# Tuning a nanobody against an MSMEG_0570 family protein

The surface this nanobody covers is a patch of helices and neighboring loops, where charged side chains lie among hydrophobic ones. It belongs to an MSMEG_0570 family nitrogen starvation response protein from Actinomycetes.

Target sequence, possibly a single domain: MPEMTMTVRWPDGREQECYSPSLVLHDYLAPGSYPVAEFERRSLQALEVASARVKEKFGFACTSAAATAAQIRHAAARYAPADAVTVVRLWPPLPGAAR

Starting nanobody: EVQLVESGGGLVQAGGSLGLSCSASGLTVRIYDMGWYRQAPGKQREFVARIKVSGNIEYADTVKGRFTISRDNAKNTVYLQMNSLKPEDTAVYYCSSGDGDLPDYWGQGTLVTVSS

Backbone model:
């Protein structure tokens, strides 16, 4: 399964790089600004799908998706739910809508 | 073992409608990007429609407004409703599953022939 990273800038300027074992973050997030609560909700939804895909394909629990989810949950708790967090980059990019 | 099995292909007159089904086994349709591609004789396989795990739907420009993709998670099945069919829609239609717009598995295909 293709891997990806997401670069996030928290409301106080702190940057964090988030790993996913699946490209599914692209389905839930795009570069731009989100309320912290909304960013957290979308991120955790995506990482749950990533974990399910790893489990179904390989037969074991995905520790990396769980670790990323825990890191995001922990970081988000430092800020108010309505504070702005920026998704700076999702890498690699999707090939886009097919021709 | 993952299997995607298409059904519903056949011969239809131009202007007509046809519904395709894709039954999946060995994978859970709900958690993947599911799609339809087609290959006309002498041409490369081309994208038709995709439904993402988030529920977002994408169509090729050539079918937009005429074709509808959907899925039934309880039946583990994906559908392609094709309306206002044209001879140019004649092709073998393939179901696919993937991650991030990258197909991973393919069905064997079902032939759709649209006559003038």
């Amino acid at each position: 399964m293709p891997e990806m990273t997401m670069t996030v800038r928290w409301p106080d300027g702190r940057e964090q790089e988030c790993y996913s074992p699946s490209l599914v973050l692209h389905d839930y997030l795009a570069p731009g600004s989100y309320p912290v609560a909304e960013f957290e909700r979308r991120s955790l939804q995506a990482l749950e799908v990533a974990s399910a895909r790893v489990k179904e394909k390989f037969g074991f629990a995905c520790t990396s998706a769980a670790a990323t989810a825990a890191q995001i949950r922990h970081a988000a708790a430092r800020y108010a739910p309505a504070d702005a967090v920026t998704v700076v980059r999702l890498w690699p990019p999707l090939p886009g809508a097919a021709r | 073992e993952v299997q995607l099995v298409e059904s519903g292909g056949g011969l239809v007159q131009a202007g007509g409608s046809l519904g395709l089904s894709c039954s999946a086994s060995g994978l859970t349709v709900r958690i993947y990007d599911m799609g339809w591609y087609r290959q006309a004789p002498g041409k490369q396989r081309e994208f038709v429609a995709r439904i993402k795990v988030s529920g977002n739907i994408e169509y090729a420009d050539t079918v937009k407004g005429r074709f509808t993709i959907s899925r039934d998670n309880a039946k583990n099945t994906v559908y392609l409703q094709m309306n206002s069919l044209k001879p140019e829609d004649t092709a073998v239609y393939y179901c696919s599953s993937g991650d991030g717009d990258l197909p991973d598995y393919w069905g064997q295909g079902t032939l759709v022939t649209v006559s003038s």

All structures and binding outcomes here come from computation, and none has been measured. Numbering is sequential along each chain, not by an antibody scheme.

Initially, the binder's CDR1 loop meets target Ala52, Arg53 and Glu56. CDR2 covers target Asp27, Tyr28 and Val49, while CDR3 reaches target Pro2, Ser22, Leu23, Arg53 and Pro95. Each mutant is built from the running best and compared with it, beginning with this design. All swaps are in the binder.

## p.Val53Tyr

The swap p.Val53Tyr is predicted to diminish binding sharply. Valine in CDR2 nestles against target Asp27, Tyr28 and Val49, whereas the tyrosine mutant has no reliable pose. The ring is probably too large for that space. Valine stays.

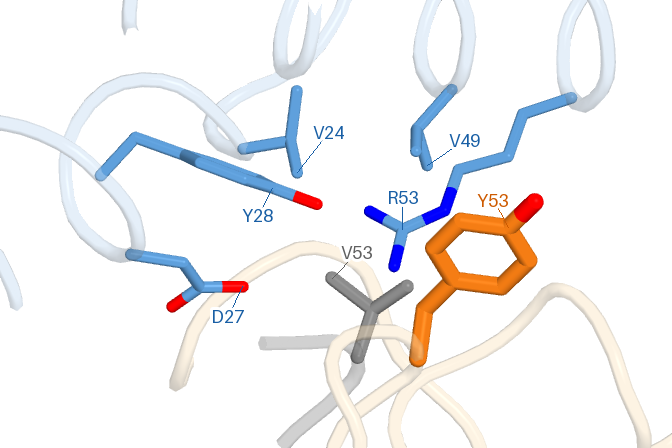
The p.Val53Tyr swap near target Asp27, Tyr28 and Val49, with the old side chain gray, the new one orange and target residues blue. Dashes in these pictures mark polar contacts in a single prediction; the text counts only contacts that most of the models share.

## p.Tyr32Lys, p.Val53Ile, p.Ser54Pro and p.Asn56Ser

This mutant is predicted to bind far worse and is dropped. Its placement is uncertain, so no swap can be singled out. Lysine could repel target Arg53, where binder Tyr32 packs, and proline lacks the hydroxyl with which binder Ser54 can hydrogen-bond to the target's Asp27 backbone.

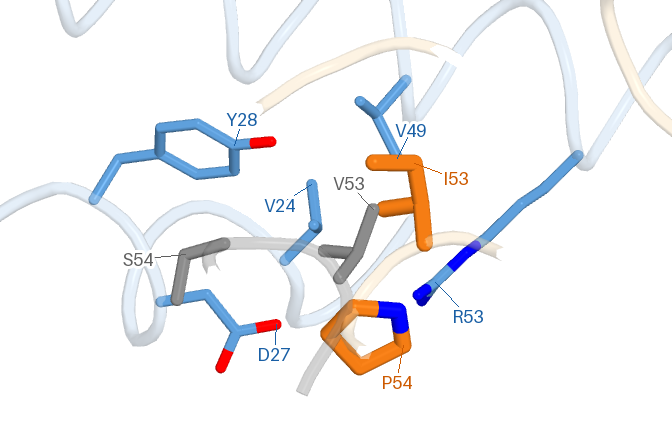
The p.Val53Ile and p.Ser54Pro swaps near target Asp27, Tyr28 and Val49.

## p.Lys52Arg

With p.Lys52Arg, predicted binding is essentially unchanged. Both positive side chains lie against target Asp27 and form a salt bridge with it. In CDR3, binder Asp101 picks up target Gly96 while binder Leu102 leaves target Pro2 and Leu23. The starting design remains the running best.

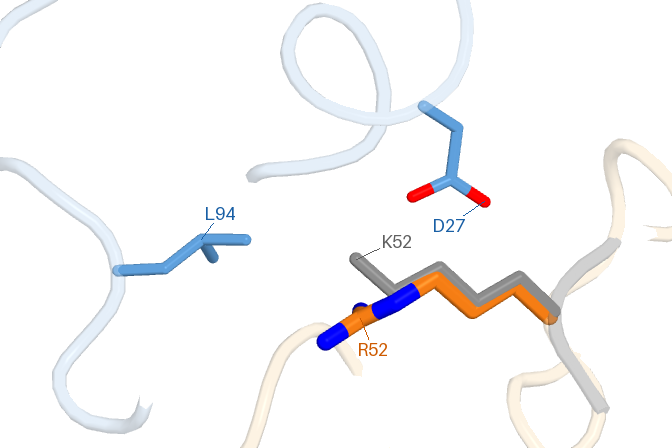
The p.Lys52Arg swap with target Asp27 and Leu94.

## p.Tyr32Phe

The swap p.Tyr32Phe is predicted to boost binding. Removing the hydroxyl costs a hydrogen bond to target Glu56, but the CDR1 ring stays on target Arg53 and also reaches target Lys57. Binder Ile31 gains contact with Glu56, while binder Ser54 loses its hydrogen bond. Perhaps the hydroxyl's bond does not repay the cost of shedding water. This mutant becomes the running best.

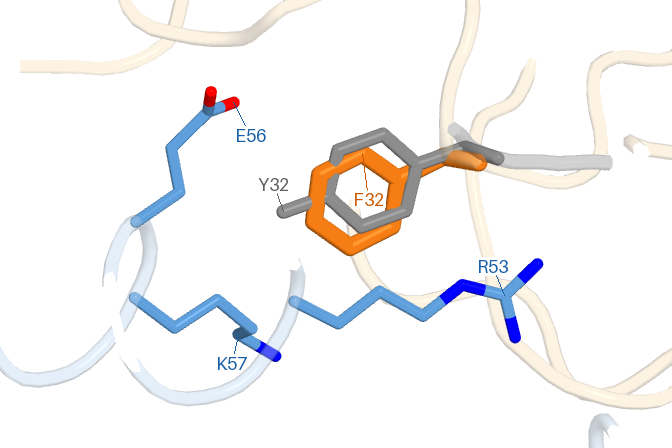
The p.Tyr32Phe swap beside target Arg53, Glu56 and Lys57.

## p.Lys52Arg alongside Phe32

In the new background, p.Lys52Arg is computed to be about neutral. Arginine preserves the packing and salt bridge with target Asp27, suggesting that either long positive side chain serves. The swap is not kept.

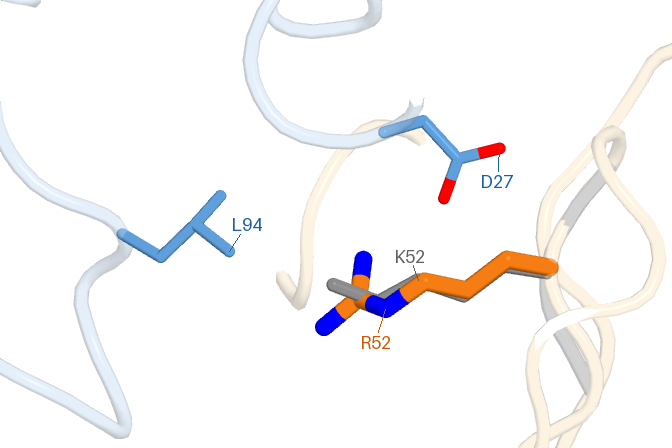
The p.Lys52Arg swap shown with target Asp27 and Leu94.

## p.Phe32Tyr, p.Asp33Asn, p.Leu102Glu and p.Pro103Asp

This combination underperforms in silico and is set aside. Binder Tyr32 regains its bond to target Glu56 but leaves Lys57. Binder Asn33 hydrogen-bonds to target Asp27, giving up aspartate's salt bridge with target Arg53. Glutamate at binder position 102 keeps target Pro95 but loses leucine's hydrophobic contacts with Pro2 and Leu23, and position 103 has no lasting contact either way. The individual effects cannot be separated.

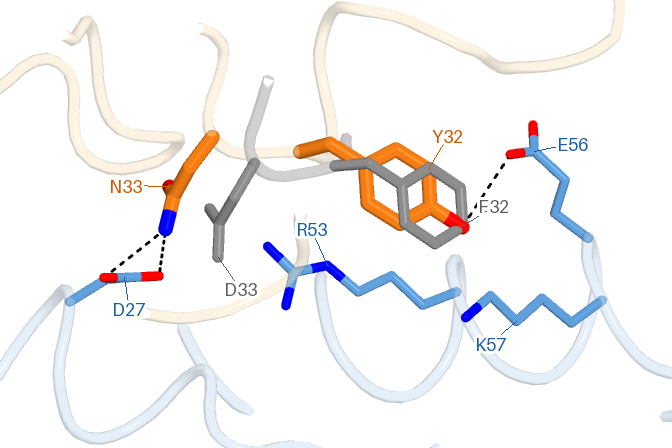
The p.Phe32Tyr and p.Asp33Asn swaps with target Asp27, Arg53, Glu56 and Lys57.

## p.Asp33Asn, p.Arg50Lys, p.Lys52Arg and p.Gly100Arg

Together these swaps are computed to be favorable, and the mutant becomes the running best. The pose shifts. Binder Asn33 replaces a like-charge encounter with target Asp27 by a hydrogen bond, and binder Arg52 keeps the salt bridge there. In CDR3, where glycine only grazed the target, Arg100 lays its long chain on target Leu94 and Pro95.

Binder Lys50 now rests on the target's C-terminal Arg99, whose backbone hydrogen-bonds to framework Tyr37. Binder Ser54 recovers its hydrogen bond, while binder Phe32 leaves target Lys57. This mutant alone cannot assign credit among the swaps.

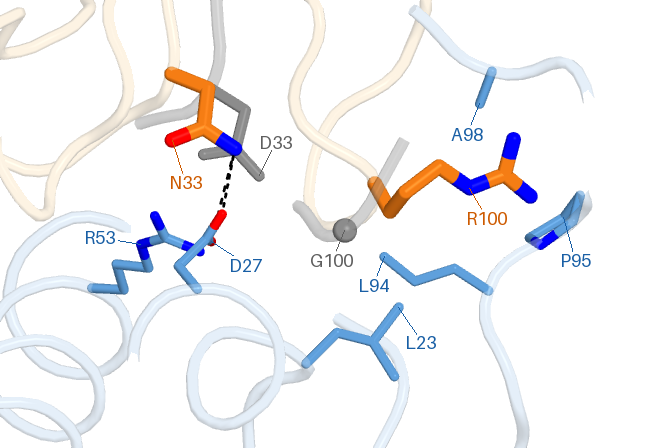
The p.Gly100Arg and p.Asp33Asn swaps with target Asp27, Arg53, Leu94 and Pro95.

## p.Arg52Asn

A large drop in binding is predicted for p.Arg52Asn. Short, neutral asparagine only brushes target Asp27, and the lost salt bridge is the likely cause. The pose also moves, and binder Asp101 loses its contacts with target Met1 and Ser22. Arginine is retained.

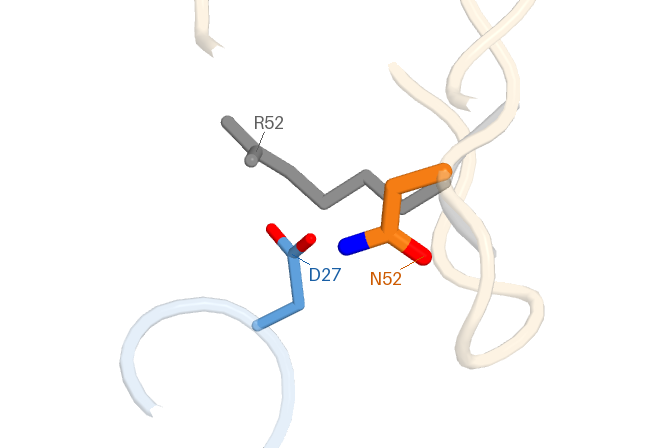
The p.Arg52Asn swap beside target Asp27.

## p.Val53Trp

The p.Val53Trp mutant underperforms badly in silico. No dependable pose emerges to replace valine's fit against target Asp27, Tyr28 and Val49. As with tyrosine, a bulky ring probably overfills the site, and valine stays.

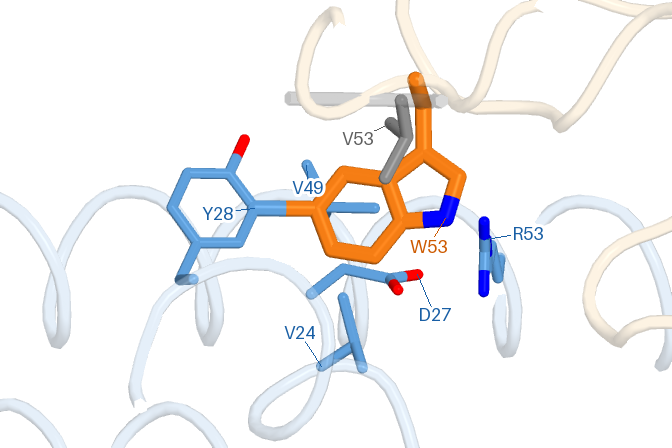
The p.Val53Trp swap near target Asp27, Tyr28 and Val49.

## p.Ile31Leu, p.Asn33His, p.Arg52His and p.Arg100Lys

These swaps are predicted to diminish binding greatly and are discarded. Binder Leu31 keeps the backbone hydrogen bond to target Arg53 but no longer packs against it. Binder His33 still bonds to target Asp27, and Lys100 covers target Leu23 as well as Leu94 and Pro95. Binder His52 makes no lasting contact, so the missing salt bridge is a plausible contributor.

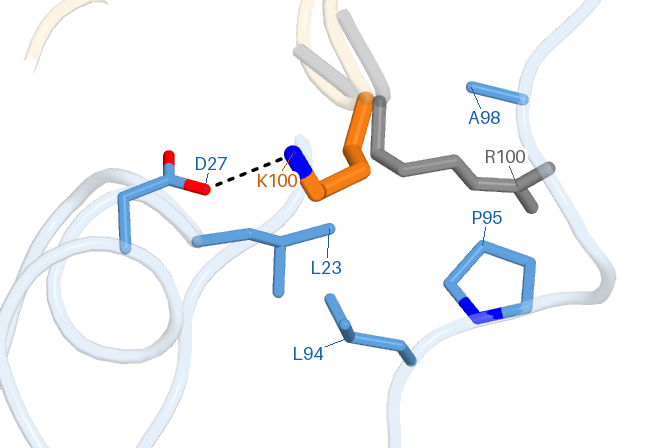
The p.Arg100Lys swap near target Leu23, Leu94 and Pro95.

## p.Phe32Tyr

On its own, p.Phe32Tyr is computed to be unfavorable. Both rings sit on target Arg53, and tyrosine adds a hydrogen bond to target Glu56, so the contacts do not explain the loss. Phenylalanine, now preferred in both backgrounds, is kept. An added hydrogen bond need not improve a design.

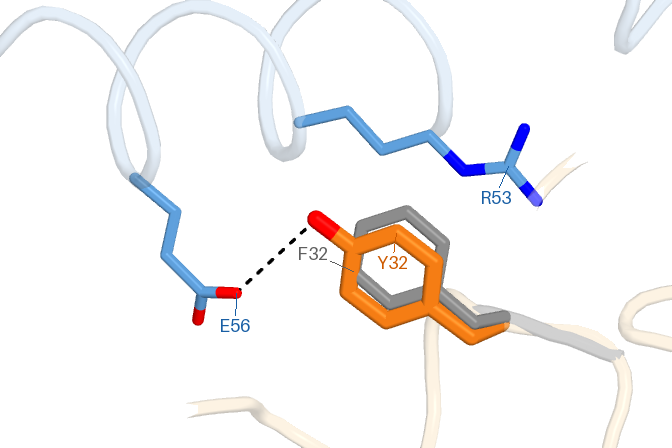
The p.Phe32Tyr swap beside target Arg53 and Glu56.

## p.Arg52Ile

With p.Arg52Ile, the nanobody is predicted to bind much worse. Isoleucine touches target Asp27 but cannot pair with its charge. Binder Tyr37 also loses target Arg99, and binder Arg100 leaves target Pro95. Packing apparently cannot replace the salt bridge, and arginine remains.

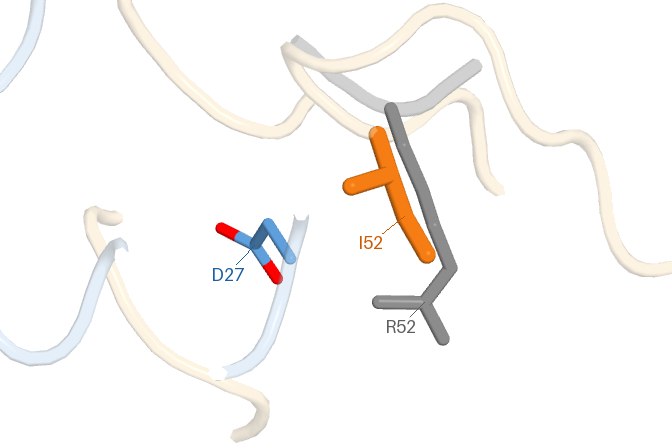
The p.Arg52Ile swap next to target Asp27.

## p.Ile31Met

The swap p.Ile31Met is computed to be strongly unfavorable. Isoleucine in CDR1 lies on target Ala52 and Arg53, whereas the methionine mutant cannot be placed with confidence. A compact, branched side chain may suit this helix surface better than a long, flexible one. Isoleucine stays.

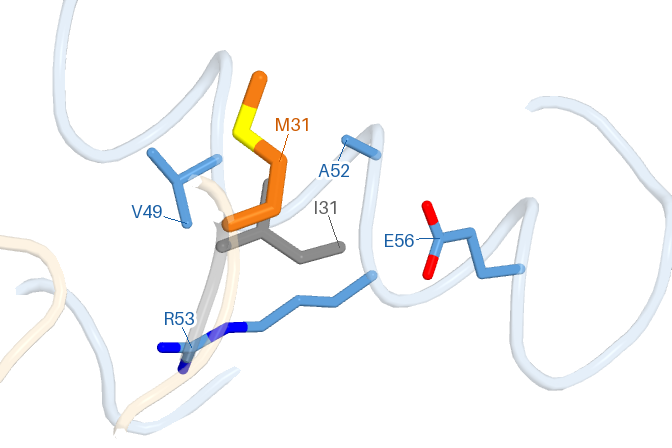
The p.Ile31Met swap near target Ala52, Arg53 and Glu56.

## p.Leu27Thr, p.Phe32Asp, p.Lys50Trp and p.Arg100Tyr

This mutant falls far behind the running best in silico and is dropped. Without a trustworthy pose, the cause is unresolved. Binder Leu27 only skims target Glu56, but the other swaps remove the ring on target Arg53 and put rigid aromatics where flexible chains meet target Arg99, Leu94 and Pro95.

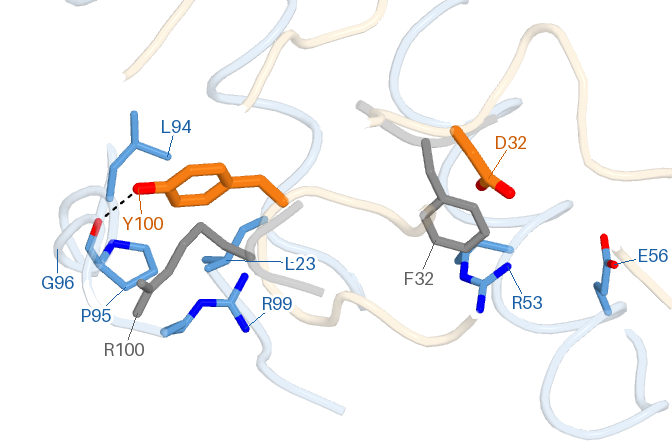
The p.Arg100Tyr and p.Phe32Asp swaps with target Arg53, Glu56, Leu94 and Pro95.

## p.Asn33Asp

The reversion p.Asn33Asp is predicted to diminish binding steeply. A hydrogen bond to target Asp27 gives way to neighboring negative charges, and the original salt bridge to target Arg53 does not return. Binder Arg100 leaves target Pro95 and pairs with Asp27. This isolated swap shows that Asn33 matters in the current model, probably because it avoids repulsion. Asparagine is kept.

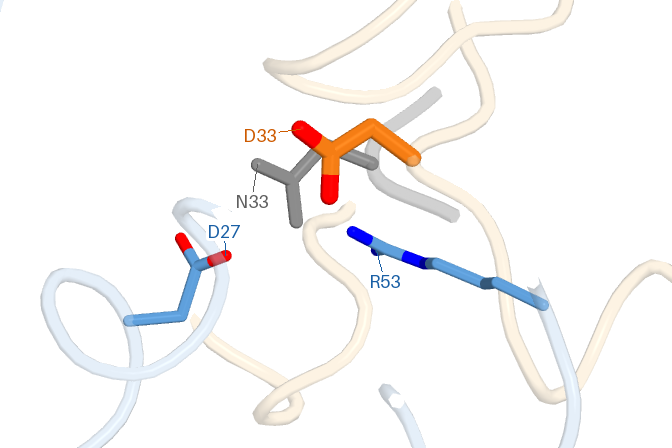
The p.Asn33Asp swap with target Asp27 and Arg53.

## p.Gly26Ala, p.Phe32Tyr, p.Arg52Gln and p.Ser54Arg

Much worse binding is predicted for this combination, which is not kept. Binder position 26 stays peripheral, and Tyr32 again bonds to target Glu56. Binder Gln52 loses the salt bridge to target Asp27, while Arg54 gives up serine's hydrogen bond and brings its positive charge near target Arg42. Contacts with target Arg99 also vanish. Several of these changes could contribute.

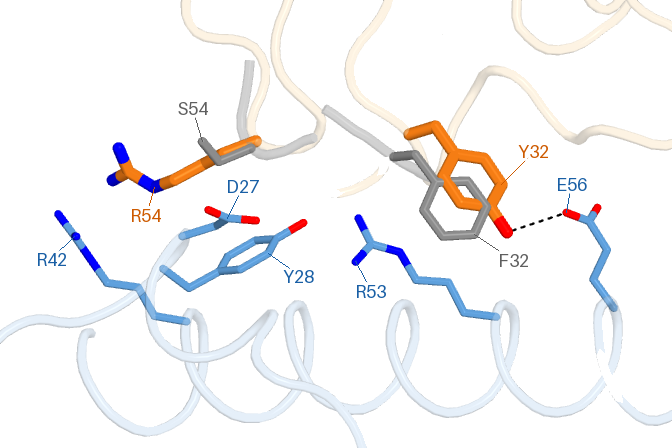
The p.Ser54Arg and p.Phe32Tyr swaps with target Tyr28, Arg42, Arg53 and Glu56.

## p.Leu27Asn, p.Phe32Glu, p.Lys50Glu and p.Asp101Trp

This set is computed to be highly unfavorable and is discarded. It yields no credible pose, so blame cannot be assigned. Besides replacing the binder's Phe32 and Lys50 with acids, it removes Asp101, which in the running best forms a salt bridge with target Arg53 and hydrogen-bonds to target Ser22 and the Leu23 backbone. Tryptophan cannot reproduce that network.

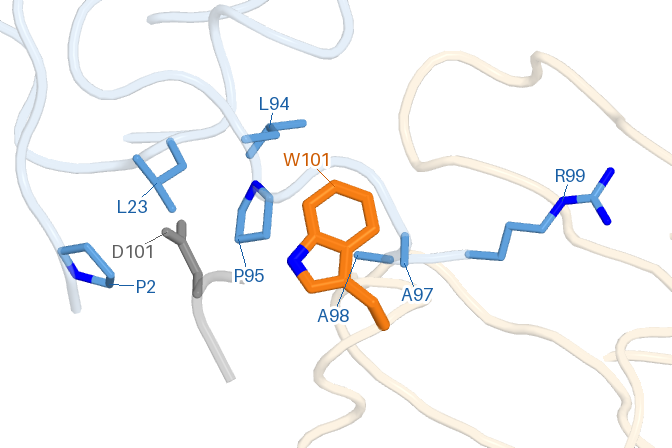
The p.Asp101Trp swap, with the mutant laid onto the earlier design's pose, near target Pro2, Leu23, Leu94 and Pro95.

## p.Asp99Gln

The p.Asp99Gln mutant is predicted to bind far worse. In CDR3, aspartate forms a salt bridge with target Arg53 despite lying near target Asp27. Glutamine removes that repulsion but only grazes Arg53 and its surroundings, and the binder's contacts with target Arg99 and Tyr28 thin out. The salt bridge seems to outweigh the nearby like charge, so aspartate stays.

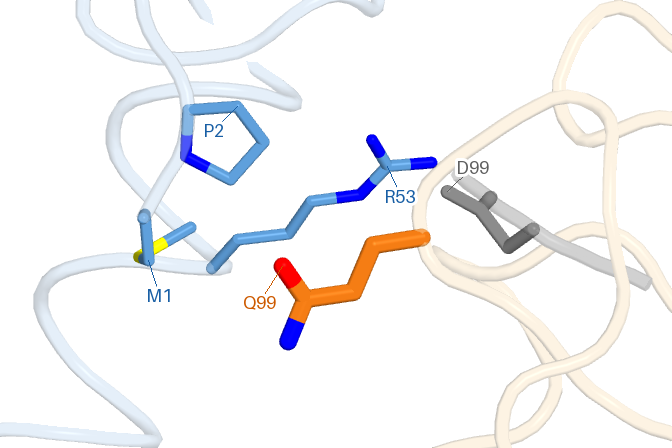
The p.Asp99Gln swap with target Met1, Pro2 and Arg53.

## What this target wants from a binder

The best design overall carries p.Tyr32Phe, p.Asp33Asn, p.Arg50Lys, p.Lys52Arg and p.Gly100Arg. It has a confidently modelled interface and is predicted to bind far better than the starting nanobody.

Final sequence: EVQLVESGGGLVQAGGSLGLSCSASGLTVRIFNMGWYRQAPGKQREFVAKIRVSGNIEYADTVKGRFTISRDNAKNTVYLQMNSLKPEDTAVYYCSSGDRDLPDYWGQGTLVTVSS

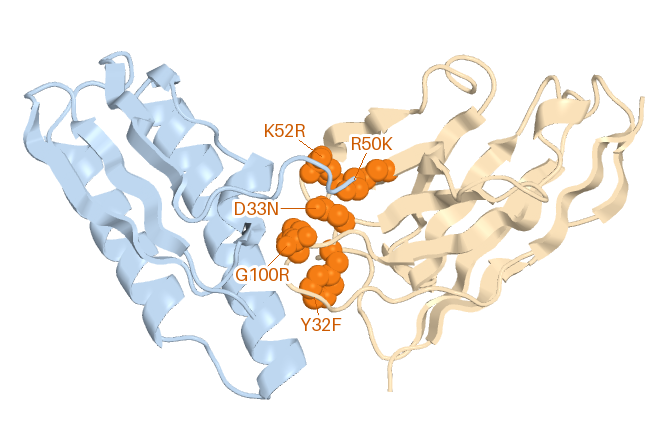
The final complex, with the target pale blue, the binder pale orange and side chains that differ from the start as orange spheres.

The predictions favor a binder organized around target Asp27 and Arg53. Facing Asp27, they favor a long positive side chain at binder position 52 and, in the final pose, neutral asparagine at 33. Around Arg53, they favor aspartate at binder position 99, isoleucine at 31 and phenylalanine over tyrosine at 32. Compact binder Val53 suits the space by target Tyr28 and Val49.

The binder's Thr28, Ser54 and Asp101 add polar contacts, Arg100 covers target Leu94 and Pro95, and Tyr37, Phe47 and Lys50 hold target Arg99. None of these is tested alone, so their roles are less certain.

The binder changes that the predictions disfavor most clearly are large rings at position 53, methionine at 31, a return to aspartate at 33, and loss of the charge at 52 or 99.